Q: How does a nanobody grip a site where exposed hydrophobic side chains sit among charged groups and open loop backbone? The target is a bacterial PTS sugar transporter subunit IIA.

Target: MRIHDYLPLTLVNANLTGTQPTSVLTELSQMIADSNEELDATRVLTVLEERERLGSTGIGNGIAIPHSKLPGLRSVILAVGRSAAGIDFDSMDGEPTHIFFVIVAPEDSVGVHLSLLARISALAEDEDVCKAMIRSKSDEDLRNTIIEADERNGD

Starting nanobody: QVQLVESGGGLVQAGGSLRLSCAASGFTFSNKIEAWYRQAPGKEREWVAAIMTSLGITRYADSVKGRFTISRDNAKNTVYLQMNSLKPEDTAVYYCNVRTRDRSGDKIHYWGQGTQVTVSA

Predicted complex (target, then binder):
Amino acid sequence: MRIHDYLPLTLVNANLTGTQPTSVLTELSQMIADSNEELDATRVLTVLEERERLGSTGIGNGIAIPHSKLPGLRSVILAVGRSAAGIDFDSMDGEPTHIFFVIVAPEDSVGVHLSLLARISALAEDEDVCKAMIRSKSDEDLRNTIIEADERNGD
Amino acid sequence: QVQLVESGGGLVQAGGSLRLSCAASGFTFSNKIEAWYRQAPGKEREWVAAIMTSLGITRYADSVKGRFTISRDNAKNTVYLQMNSLKPEDTAVYYCNVRTRDRSGDKIHYWGQGTQVTVSA
């Protein structure tokens, strides 16, 4: 599987405006809800915040992977946001977070969301890829950077 | 009553190895980030490595990649730092750190007292 199969351009926002963890997650939750009429942004935000309270999902090199299971959801949803200024997200390496990969998954999901988490983690290990994502100029540029890097990692 | 106790520091020749341990009490490691930091004399404390076992992710500072390995033993509630190919530049007090959040979402950091590592040329 590849990230390309799960990341339509409508779920990429290279210009997040929030300055706090909650405001960024609110923006991303609204984007997910706008693309999925059966979802409510407040429900999405609630499950993401509940997961984040257990411990930060900031995995270093400017990347976070906010994620949670969402009751009633039928397929995995991936959304990506970029903050040029960076957010203090209490990341593993202590640096600001600029790129947010949000994953919401069905309660009974096992394979797909784990595969996405693994692929995103692999991207985050490559500092040049992380810098390219942070420097992206548009939604299309951000999406292309992610997809090209994921394709280089192979199956 | 969270308590973190580091051990395993000491004096070692350049090129040698040490394994640091951080035994935790008063909490479980689930969904938390465990990390090692170090502080050399006259310098600010710097991050070395972190593990997020819930996602199966480990991260390392560039200066230690390929030489240091962070791991966790859930049964012993202990986090380890295996340090190989040690250099004089690795000389520092090494601190264990655990990160979590309170009910309001505000970050909470717990620190141990540190263990000295000295690497002689």

A: It has to cover the greasy groups while finding partners for the polar ones. Every structure and binding effect here is a computational prediction, and none is measured. Numbering is sequential along each chain, with no antibody scheme.

Q: With the starting design as the reference, what does A50L do? Binder Ala50, in CDR2, rests against target Met92.

A: The predicted effect is negative. Leucine still touches target Met92, but binder Trp47 and Ile57 lose their contacts with it, suggesting that the added bulk displaces its neighbors.

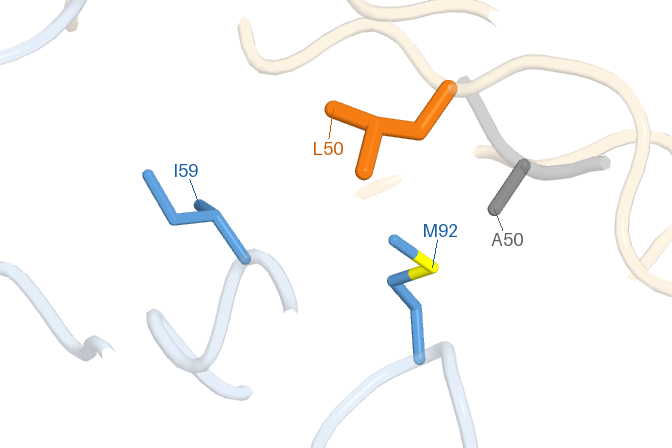
A50L beside target Ile59 and Met92, with the old side chain gray, the new one orange and target residues blue. Here and below, any dashes link polar atoms that lie close in one sampled model; the text counts only contacts that most of the models share.

Q: What about N31H with K107R? Binder Asn31, in CDR1, touches target Leu54, while Lys107, in CDR3, forms a salt bridge with target Asp88 and lies against Asp90.

A: The pair is predicted to stabilize the complex, and this candidate becomes the reference. Both new residues keep those contacts, and Arg107 adds packing and a backbone hydrogen bond at target Asp88. Its broad guanidinium group may suit this acidic loop, though this comparison cannot separate the mutations.

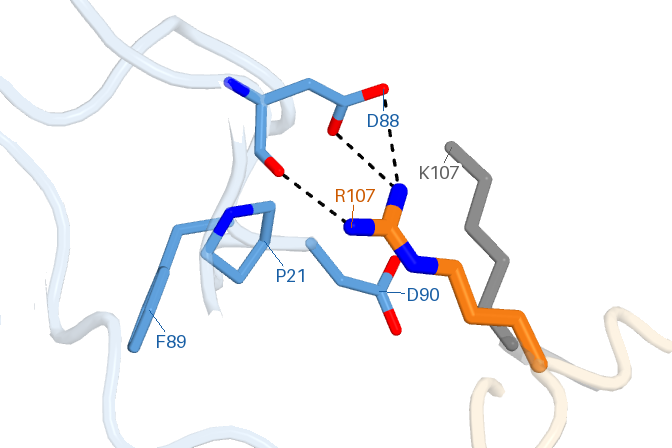
K107R with target Pro21, Asp88, Phe89 and Asp90.

Q: Binder Phe29, in CDR1, has no consistent target contact. How does F29N fare?

A: This candidate is expected to be a stronger binder and takes over as the reference. Asn29 hydrogen-bonds to the backbone of target Leu54, so the gain plausibly comes from an amide satisfying a polar group that a phenyl ring cannot.

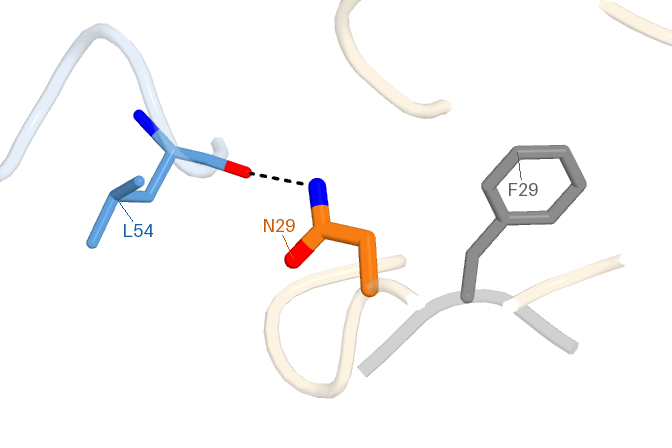
F29N next to target Leu54.

Q: And R107K, reverting the binder arginine that contacts target Asp88 and Asp90?

A: It is predicted to destabilize the complex, so arginine stays. Lysine touches target Asp90 but lets go of Asp88. With this position isolated, positive charge alone appears insufficient, and arginine's reach and hydrogen bonding probably matter.

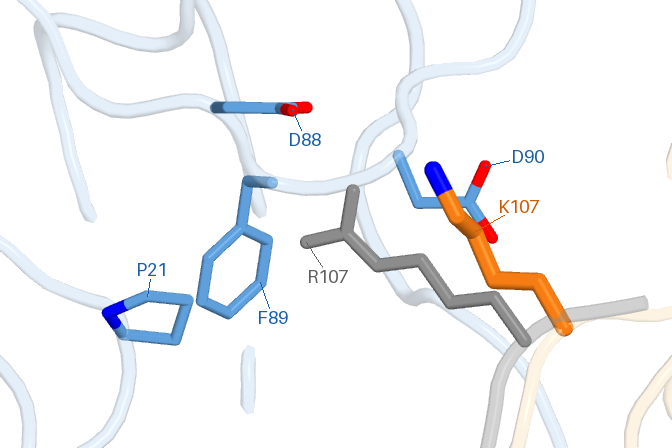
R107K with target Pro21, Asp88, Phe89 and Asp90.

Q: What happens with H31I and R101K? Binder His31 now hydrogen-bonds to target Arg51 and touches Leu54, while Arg101, in CDR3, lies along target Arg53 and Leu54.

A: The predicted effect is strongly negative. Ile31 contacts target Arg51, Leu54 and Gly55 without the hydrogen bond. Lys101 bonds to the backbone of target Glu52 and touches Arg53 and Gly55, but leaves Leu54. Either mutation could be responsible.

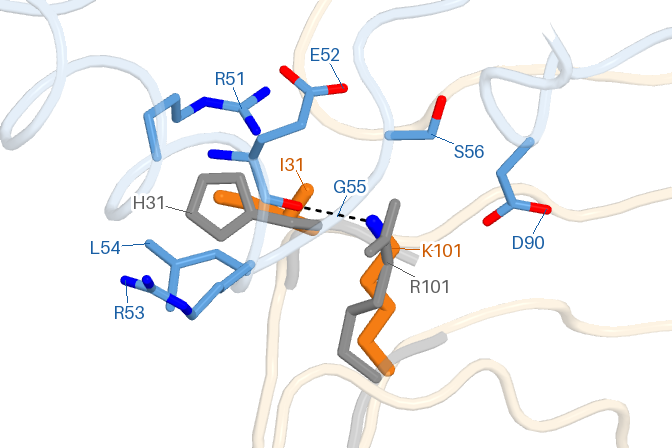
H31I and R101K with target Arg51 through Ser56 and Asp90.

Q: How about I57F with G105A? Binder Ile57, in CDR2, sits against target Ile59 and Met92, and Gly105, in CDR3, grazes target Arg53.

A: This candidate is expected to be a weaker binder. Phe57 additionally reaches target Ile65 and Ser121, and Ala105 settles against Arg53, but binder Leu55 loses target Ile65 and His67. The ring may crowd that neighbor, although the alanine could also contribute.

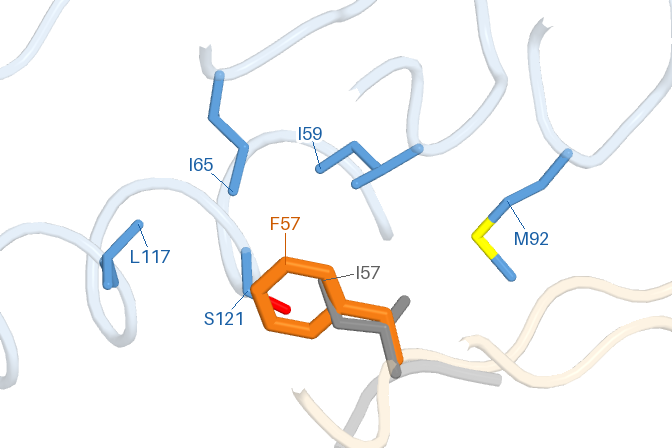
I57F among target Ile59, Ile65, Met92, Leu117 and Ser121.

Q: What do I51W and R101Y do together? Binder Ile51, in CDR2, only brushes target Met92, and Arg101 contacts target Arg53 and Leu54.

A: They are predicted to destabilize the complex greatly. Trp51 remains peripheral, while Tyr101 touches target Leu54 and Gly55 and hydrogen-bonds to Asp90 and the Ser56 backbone. Those bonds evidently fail to offset some cost, perhaps the lost charge or tryptophan's bulk within the nanobody.

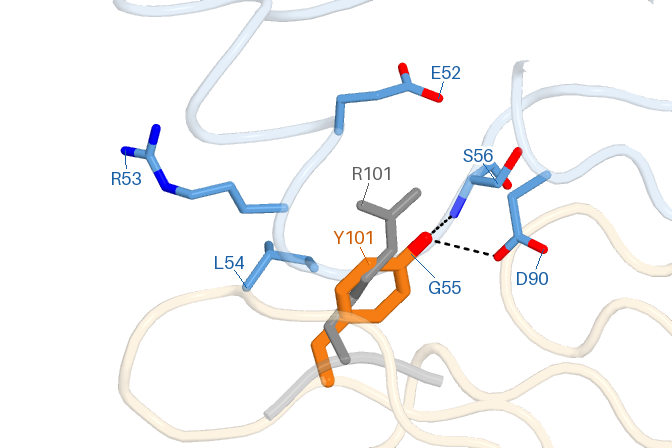
R101Y with target Glu52 through Ser56 and Asp90.

Q: Binder Glu34, in CDR1, makes no lasting contact with the target. What follows from E34F?

A: A negative predicted effect. Phenylalanine makes no lasting contact either, and interactions elsewhere shift in both directions, so the contacts do not explain the result.

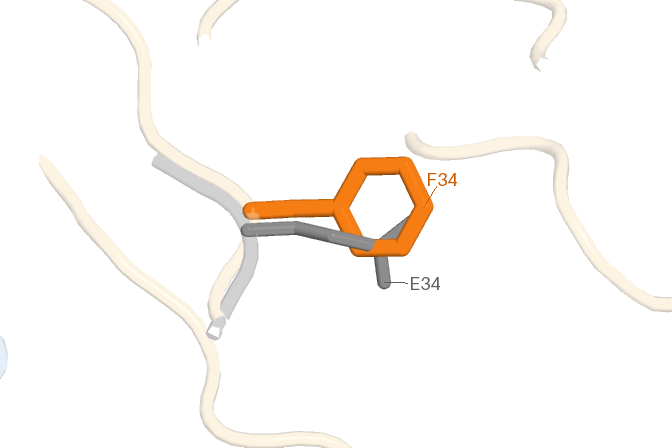
E34F, with no target residue close enough to draw.

Q: And I57V with H109S? Binder Ile57 touches target Ile59 and Met92, while His109, in CDR3, hydrogen-bonds to target Asp90.

A: The predicted effect is positive, and both mutations enter the reference. Val57 keeps those hydrophobic partners, while Ser109 has no regular target contact. Binder Arg99 and Arg101 gain hydrogen bonds to the backbone of target Met92 and Glu52, respectively. Smaller side chains may let CDR3 settle differently, but neither mutation can be credited alone.

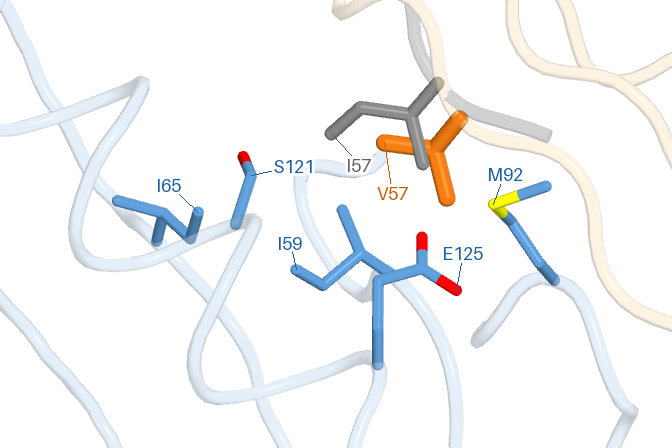
I57V among target Ile59, Ile65, Met92, Ser121 and Glu125.

Q: What about H31E with R107L? Binder His31 contacts target Arg51 and Leu54, and Arg107 holds target Asp88 while touching Asp90.

A: This candidate is expected to be a much weaker binder. Glu31 forms a salt bridge with target Arg51 and keeps Leu54, but Leu107 retains only the Asp90 contact. Losing target Asp88 is a likely cause, as with lysine, though the glutamate may share the blame.

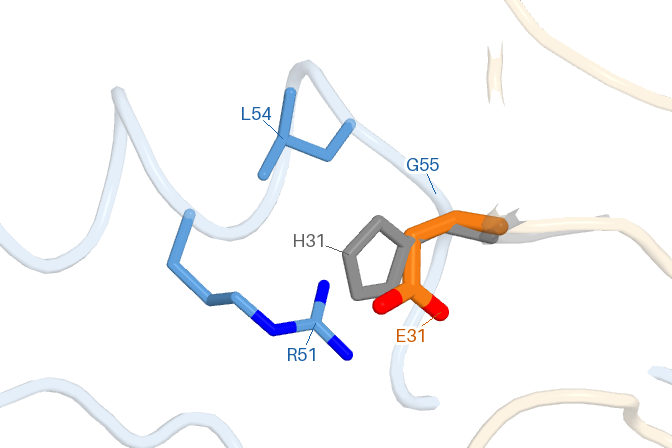
H31E beside target Arg51, Leu54 and Gly55.

Q: Binder Val57 lies against target Ile59 and Met92. How does V57L compare?

A: Predicted binding is essentially unchanged, and the reference keeps valine. Leucine touches the same residues, suggesting some freedom in the shape of an aliphatic side chain here.

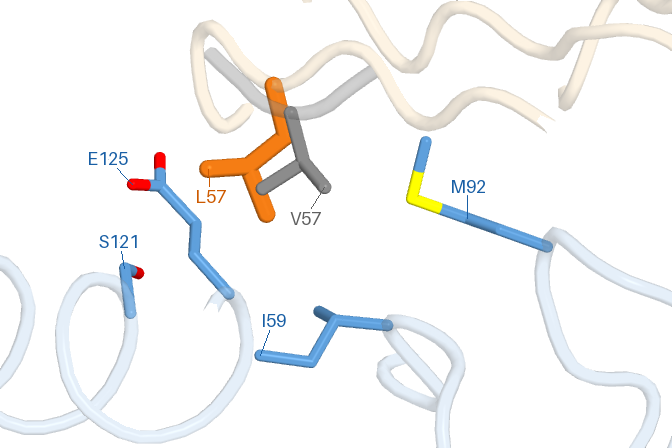
V57L with target Ile59, Met92, Ser121 and Glu125.

Q: What comes of L55W with R107S? Binder Leu55, in CDR2, rests on target His67, and Arg107 engages target Asp88 and Asp90.

A: The combination is predicted to destabilize the complex. Trp55 keeps target His67 and adds Leu117, while Ser107 hydrogen-bonds to Asp90 but loses Asp88. Serine is probably too short to replace arginine, and tryptophan's own effect remains unresolved.

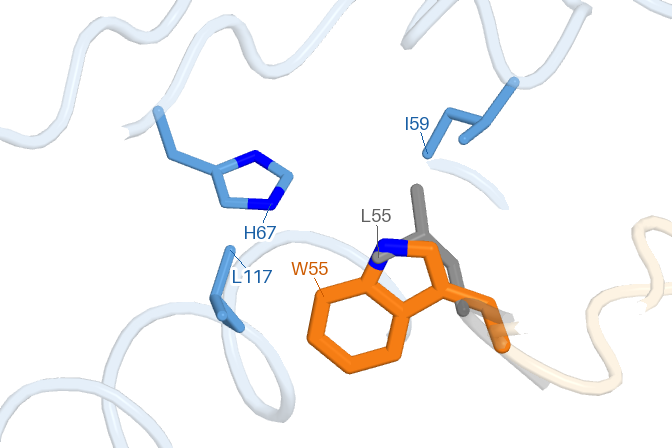
L55W near target Ile59, His67 and Leu117.

Q: And T58A with S104N? Binder Thr58, in CDR2, skims target Met92 and Glu125, and Ser104, in CDR3, just reaches target Arg53.

A: The predicted effect is neutral, so neither is kept. Ala58 stays marginal and Asn104 has no persistent contact, consistent with positions that contribute little.

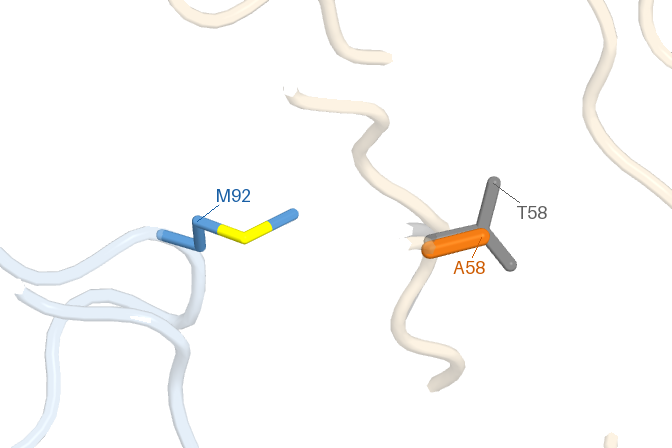
T58A near target Met92.

Q: Binder Arg101 now hydrogen-bonds to the backbone of target Glu52, lies along Arg53, Leu54 and Gly55, and forms a salt bridge with Asp90. What does R101Q do?

A: It is expected to give a weaker binder. Glutamine keeps target Glu52 and Arg53 but loses the rest. Arginine's combination of length and charge seems to let it span both stretches of the target.

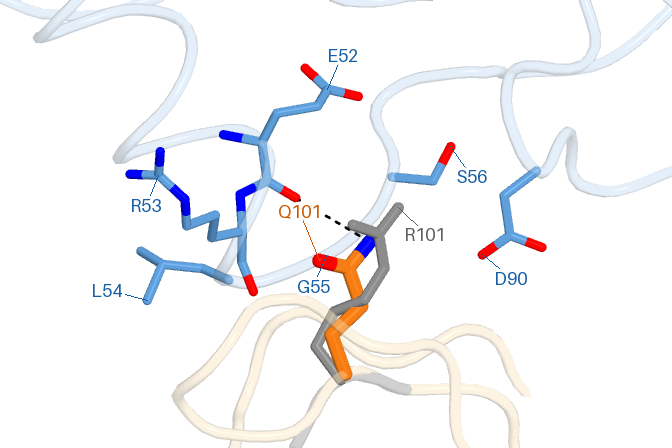
R101Q with target Glu52 through Ser56 and Asp90.

Q: How about I51M with R107L? Binder Ile51 hardly meets target Met92, whereas Arg107 contacts target Asp88 and Asp90.

A: Here the predicted effect is strongly negative. Met51 stays peripheral, Leu107 loses target Asp88, and binder Arg101 slips off target Leu54 and Gly55. Both candidates containing R107L fall far behind, which implicates a hydrophobic group beside the acidic loop without isolating it.

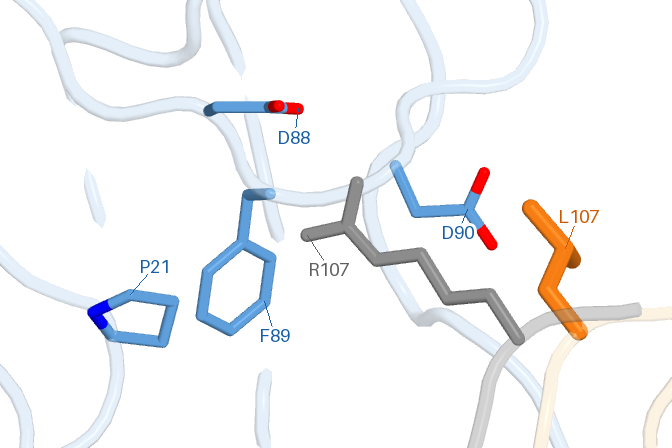
R107L with target Pro21, Asp88, Phe89 and Asp90.

Q: What about H31R with I51V? Binder His31 hydrogen-bonds to target Arg51 and touches Leu54, and Ile51 grazes target Met92.

A: The complex is predicted to be about equally stable, and the reference stands. Val51 remains marginal. Arg31 keeps target Leu54 but trades the hydrogen bond for a like charge near Arg51. Unless valine compensates, that bond appears dispensable.

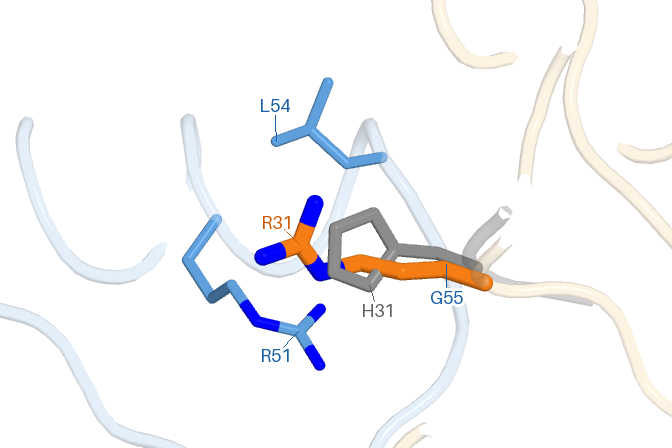
H31R beside target Arg51, Leu54 and Gly55.

Q: And S104R, at the binder serine that brushes target Arg53?

A: No appreciable change in binding is predicted, so serine stays. Arginine also makes only glancing contact, probably leaving its charge in solvent.

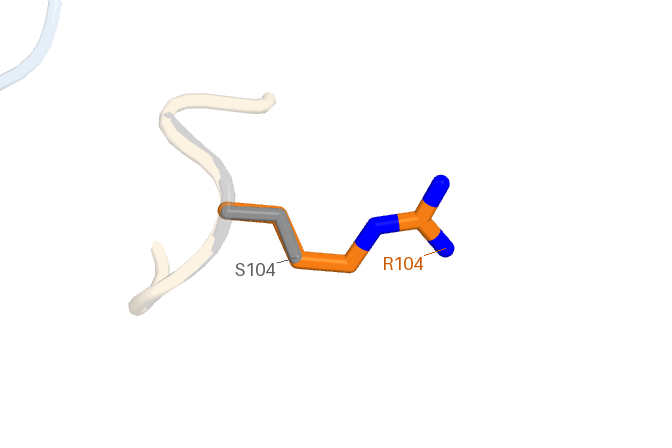
S104R, with no target residue near enough to draw.

Q: Which candidate comes out best overall?

A: The one carrying F29N, N31H, I57V, K107R and H109S. It is expected to be a much stronger binder than the starting design, and its interface is modelled with confidence.

Its sequence: QVQLVESGGGLVQAGGSLRLSCAASGFTNSHKIEAWYRQAPGKEREWVAAIMTSLGVTRYADSVKGRFTISRDNAKNTVYLQMNSLKPEDTAVYYCNVRTRDRSGDRISYWGQGTQVTVSA

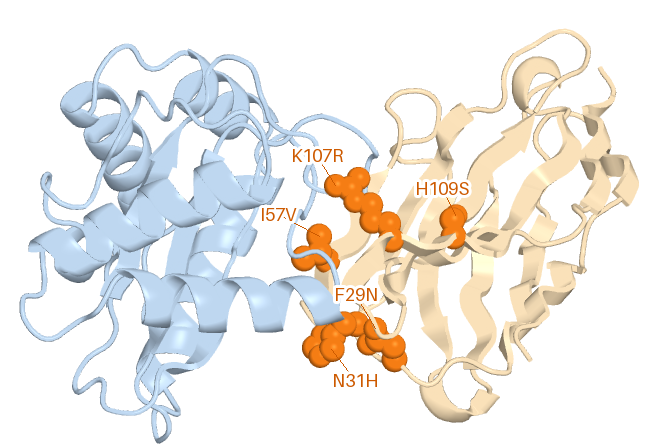
The whole final complex, with the target pale blue, the binder pale orange and side chains that differ from the start as orange spheres.

Q: What does this target want from a binder?

A: The predictions favor CDR3 arginines facing the target's acidic loop. Binder Arg107 holds target Asp88, and binder Arg101 links target Asp90 to the stretch from Glu52 to Gly55. Binder Arg99 also pairs with target Asp90, though no mutation tests it. In CDR1, they favor asparagine at position 29 for the backbone of target Leu54, with histidine, or apparently arginine, at 31 against that leucine.

Around target Met92 and Ile59, they favor compact hydrophobic side chains: alanine at binder position 50 and valine or leucine at 57, alongside binder Ile33 and Met52. Binder positions 58 and 104 look tolerant. The predictions argue against replacing the arginines at 101 and 107, enlarging 50 to leucine or putting phenylalanine at 34, and, less certainly, against aromatic bulk at 51 or 57.